Minibinder variants against acetylserotonin O-methyltransferase

Target, acetylserotonin O-methyltransferase: NCKIFQYNFSCFHFCSKTLQRRKKEDFQMDHMVLLIISVCPGCTGALAKHFTSAYPECNVTIFDLPKVACTARQHFVNEADQRIRFHEGDFFKDPLPAADLYMLARILHDWTDERCIELLSRIYKACKPGGSVLLVEALLNEDGSGPLTVQLYSLNMLVQAEGRERTAAQYTTLLAGAGFTNIQHRLTGRLYDVVLGHKDEAK

Starting binder: MEPTPEFLQKMRDLLTPEFLEKFKKLIAPLRGQYSPEQILAAFDEIIADYQEGYEAGELSQEEFDDWQFFKVDREAFKKILAQ

The predicted pose of the binder on its target:
Amino acid sequence: NCKIFQYNFSCFHFCSKTLQRRKKEDFQMDHMVLLIISVCPGCTGALAKHFTSAYPECNVTIFDLPKVACTARQHFVNEADQRIRFHEGDFFKDPLPAADLYMLARILHDWTDERCIELLSRIYKACKPGGSVLLVEALLNEDGSGPLTVQLYSLNMLVQAEGRERTAAQYTTLLAGAGFTNIQHRLTGRLYDVVLGHKDEAK
Amino acid sequence: MEPTPEFLQKMRDLLTPEFLEKFKKLIAPLRGQYSPEQILAAFDEIIADYQEGYEAGELSQEEFDDWQFFKVDREAFKKILAQ
């Protein structure tokens, strides 16, 4: 049980609590459609299974960029649970499936602010009124001073390419720029944290 | 599990004077905030997290490559300290 693998448990728990609150506001949890956008298919598959186990009527689509093949993802996940599907495509260009919740796991940290807003705007348009987006990322402290491990993750990305870790306030700004509201974040006590945004109900 | 071709190319370029100069500039703000011992301990913590995932068979290829690159980052930092 590595800490990276266990962040999926933390994200699942937080997402579960968020969806439970939506149910109290007349949202039907039993018919949830989840779209997970991730470049880490091994962890995403485990998260998808946890969702379908906890919510029998939940359907999960894993949306990947073209041709980063995970050798086990289709056979390991799809054949074990028919509520979990894979959708290959370019999430910057190809149509996004409709869903009640869009999860971006370790996606935005790879991209500039401009590209982040582009993707989030596409998700906002695809998102139903009352739907949500959940970001799974390592969050810097608000003054940018730590935690040191997150700063080292950010450094590792700058050394290799472009991208950076961000504070909750920075992700909030990106989400708000795309039209999302009622933005919340939660530190999980693990490597990754979550930021949740909502699309207002119709009217 | 093996590194990707892209990572192998990056490994061949690692620890050159050019890489160390870039690394030195990027890590300078952290050196103003933390002791060398704190930075090394943080690298060790990250690397240990990846090690646990590897032993459990839970790393993706991308995670495996990042794990190897964090080891290189740690060595780059050690080389800078020795200067």

All structures and binding outcomes described here are computed predictions, and none has been measured.

Candidate 1. D49M, in binder helix 3, ranks about level with the starting design, which remains the current lead. The aspartate forms a salt bridge with target K3, whereas methionine rests against target L191. The new hydrophobic contact may make up for the lost charge pair.

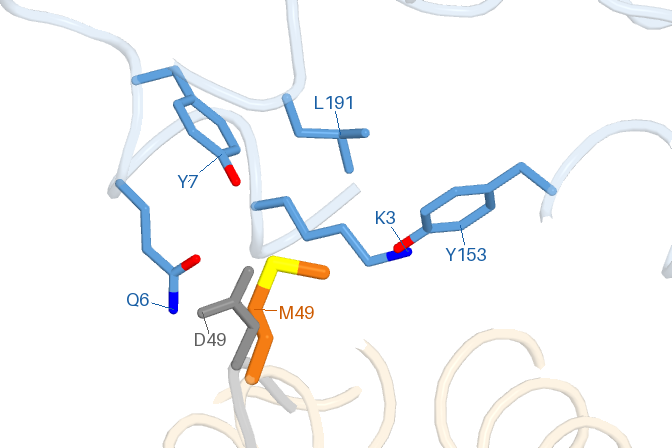
D49M near target K3 and L191, with the old side chain gray, the new one orange and target residues blue. Here and below, any dashes link polar atoms that lie close in one sampled model; the discussion ignores those that don't recur across predictions.

Candidate 2. Pairing I46V in helix 3 with F69D in helix 4 ranks worse. In the lead, I46 sits against target T149, L152 and Y153, and F69 covers target V159 and Q160. The candidate cannot be placed reliably on the target. Lost hydrophobic coverage is a plausible cause, but either swap could be responsible.

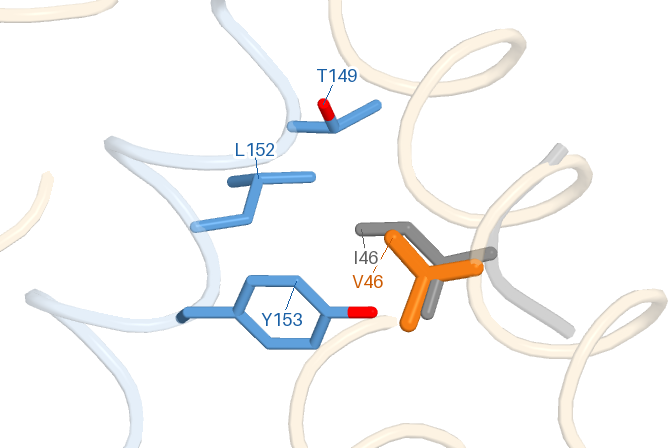
I46V beside target T149, L152 and Y153.

Candidate 3. K10R, in helix 1, leaves the ranking essentially unchanged. Lysine hydrogen-bonds to target Q160, while arginine keeps the charge but finds no lasting partner. That bond seems to matter little in this lead.

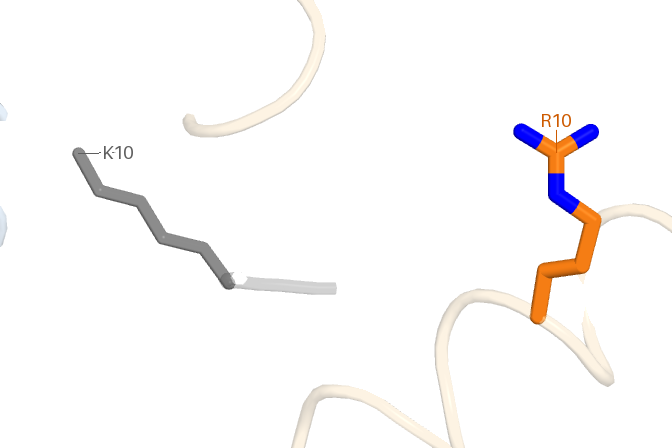
K10R, with the old binder overlaid on the new pose and no target residue near enough to draw.

Candidate 4. E58L, in the loop between helices 3 and 4, ranks far better and becomes the current lead. Glutamate lies against target C2 and hydrogen-bonds to its backbone. Leucine instead meets target F5, as binder L59 now does too. Two neighboring leucines shielding an aromatic ring probably suit this target loop more than a charged side chain does.

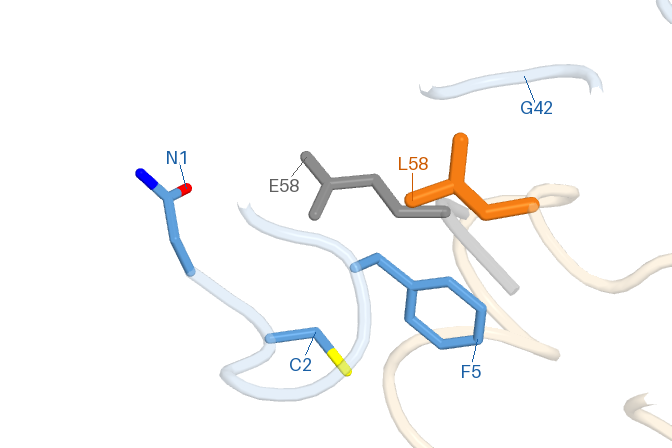
E58L with target N1, C2 and F5.

Candidate 5. With F7K in helix 1, the design ranks about the same, and the swap is set aside. Neither side chain engages the target consistently. Binder K22 loses its hydrogen bond to the backbone of target L158, at no apparent cost.

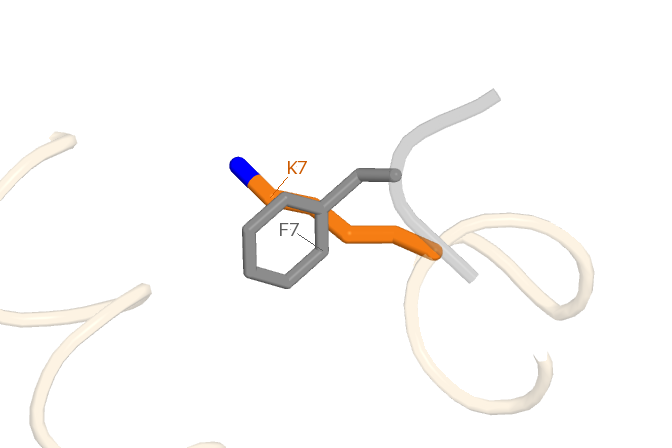
F7K, with no target residue close enough to show.

Candidate 6. E62D, in helix 4, ranks on a par with the current lead. Glutamate holds a negative charge near target D110, also negative, and the shorter aspartate makes no persistent contact. Merely drawing the acid back appears to offer little.

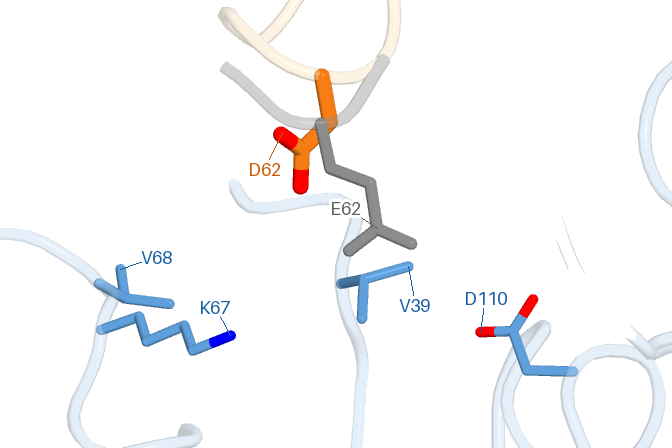
E62D near target V39, K67 and D110.

Candidate 7. G53F in helix 3 and S60F in the following loop together rank far worse. G53 only grazes target C2 and F5, while F53 presses on target C2, K3 and I4. S60 touches target P41 and hydrogen-bonds to the backbone of target V39; F60 gives up that bond and spreads over target P41, K67 and V68. The binder shifts, its F19 and L26 losing target V159 as its F19 and F23 pick up target L158. The added bulk may be prying it out of place, though neither swap is tested alone.

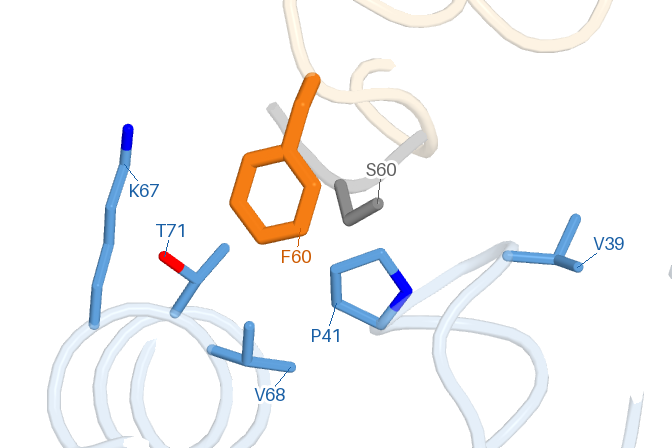
S60F among target V39, P41, K67 and V68.

Candidate 8. I46Y ranks far worse than the current lead. Isoleucine fits against T149, L152 and Y153 on a target helix, and with tyrosine no dependable arrangement of the complex emerges. The site is probably too snug for a large ring with a polar tip.

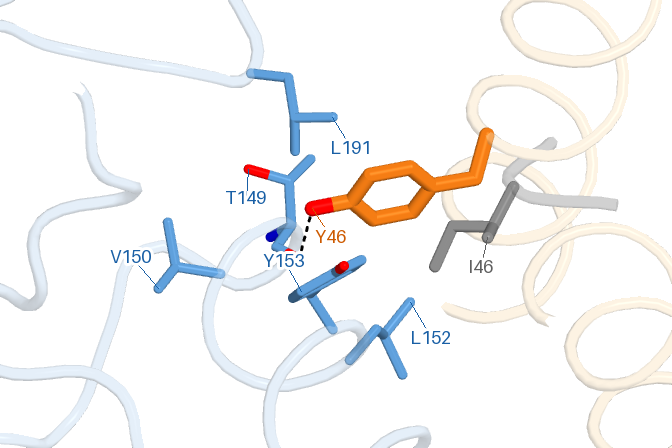
I46Y with target T149, L152 and Y153.

Candidate 9. The ranking holds steady with E52M, in helix 3. Glutamate touches target N1 and C2, and methionine keeps only C2. This contact at the end of the target chain does not seem to need a charge.

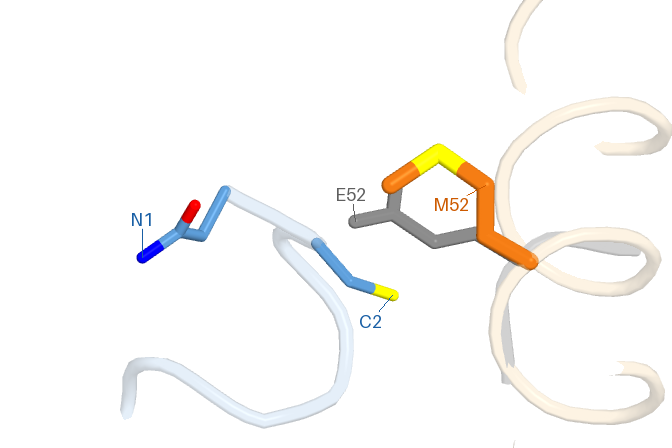
E52M beside target N1 and C2.

Candidate 10. F70L, in helix 4, ranks far worse. Phenylalanine spans target L152, Y153 and N156, but leucine reaches only N156. Binder K22 also loses its bond to the backbone of target L158. Since that same loss is harmless in candidate 5, uncovering target L152 and Y153 is the likelier cause.

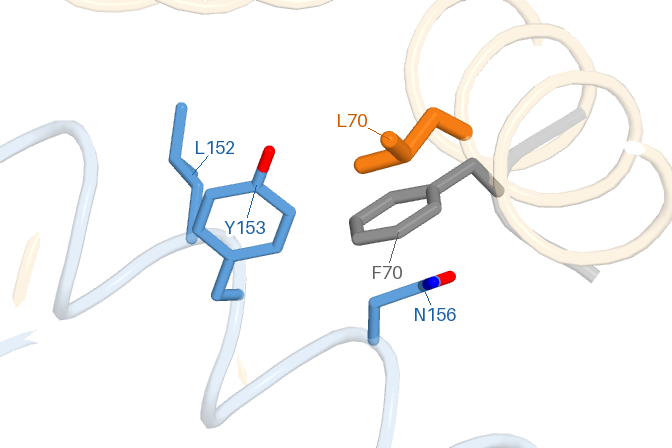
F70L against target L152, Y153 and N156.

Candidate 11. Combining A42I in helix 3 with L58A gives about the same ranking, so the lead keeps A42 and L58. Isoleucine extends alanine's contact with target L148 to T149 and L152, while A58 lets go of target F5. A gain and a loss may cancel. Alternatively, much of the benefit in candidate 4 may come from removing glutamate.

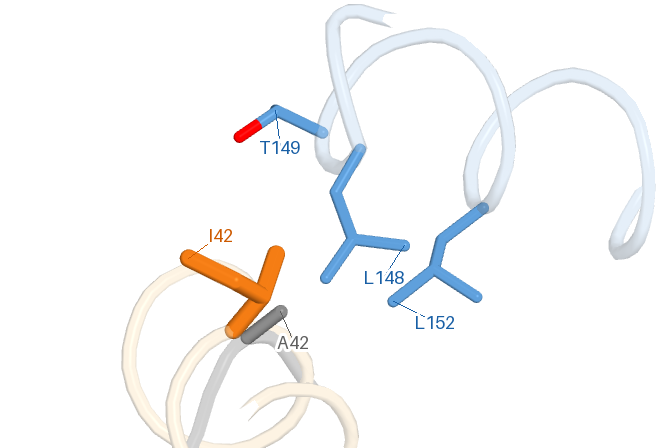
A42I next to target L148, T149 and L152.

Candidate 12. E62K ranks better and joins E58L in the current lead. Where glutamate faces target D110 with a like charge, lysine lies against it and forms a salt bridge. Given that E62D makes no difference, the gain probably comes from adding attraction more than from relieving repulsion.

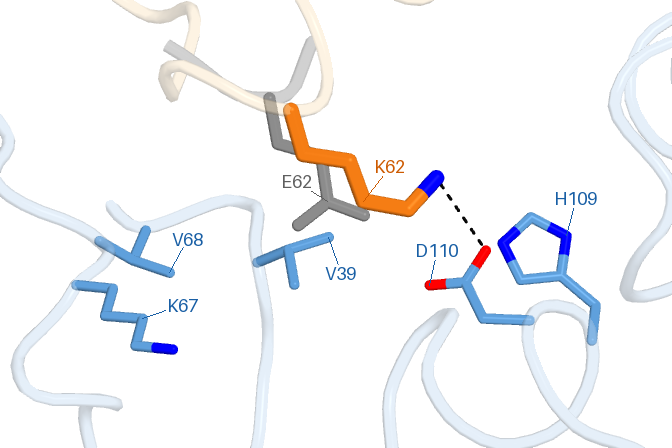
E62K near target H109 and D110.

Candidate 13. The candidate carrying I46W and F69E ranks far worse. In the lead, I46 occupies its site on target T149, L152 and Y153, and F69 lies over target N156, V159 and Q160. The new placement is too uncertain to read contacts from. Crowding by tryptophan, an acid beside target V159, or both could explain the drop.

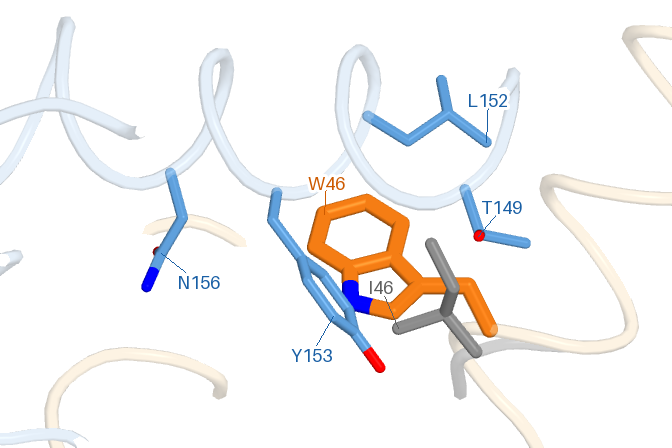
I46W with target T149, L152, Y153 and N156.

Candidate 14. F7K together with Y34K, in the loop after helix 2, ranks better, and both swaps enter the current lead. Unlike F7, K7 reaches the target, hydrogen-bonding to Q160 and forming a salt bridge with E162. K34 keeps tyrosine's contact with target L148 but loses its hydrogen bond to target Q151. Binder K10 gains a bond to the backbone of target Q160, and binder L14 and F23 close onto target V159, while binder Q33 loses its bond to target S145 and binder E52 leaves target C2. F7K alone is neutral on an earlier lead, so Y34K may help helix 1 settle closer, although E62K is also present now.

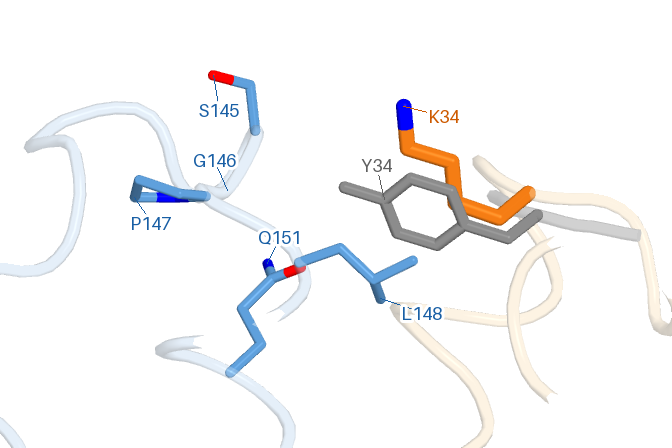
Y34K beside target S145, L148 and Q151.

Candidate 15. D49L ranks far worse. In this lead, aspartate touches target C2 and K3 and hydrogen-bonds to the backbone of target K3 and I4. A leucine side chain cannot form those bonds, and the candidate has no reliable placement. D49M is tolerated in the starting design, where the backbone bonds are absent, so the position may have become more demanding. Leucine's branched shape may also fit less well than flexible methionine.

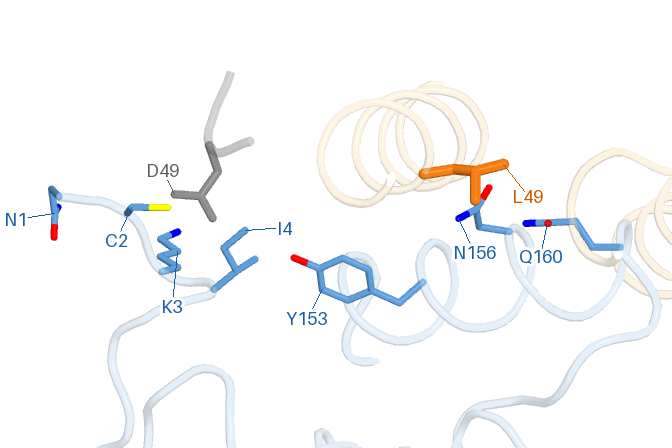
D49L overlaid on the earlier design's pose, near target C2, K3 and I4.

The best design overall is candidate 14, carrying F7K, Y34K, E58L and E62K. It ranks far better than the start, and its interface is predicted with confidence.

Final binder: MEPTPEKLQKMRDLLTPEFLEKFKKLIAPLRGQKSPEQILAAFDEIIADYQEGYEAGLLSQKEFDDWQFFKVDREAFKKILAQ

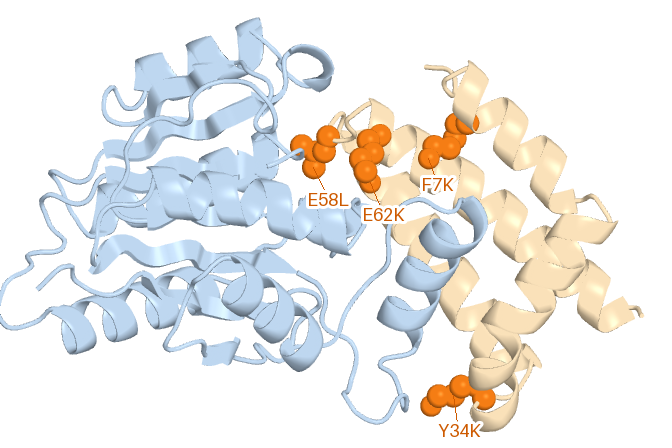
The final complex, with the target pale blue, the binder pale orange and side chains that differ from the start as orange spheres.

Against this target, the predictions favor a hydrophobic face along target L148 to V159, supplied by binder F23, L26, I27, L30, F43, I46, F69 and F70. Single swaps support isoleucine over tyrosine at 46 and phenylalanine over leucine at 70. Around that core, they favor leucine over glutamate at 58 beside target F5, aspartate at 49 where it can bond to the backbone of target K3 and I4, and lysine at 62 opposite target D110. Lysine at 7, facing target E162, is favored in combination with K34. They disfavor large aromatics at 46, paired phenylalanines at 53 and 60, and possibly acids at 69, which are tested only alongside swaps at 46.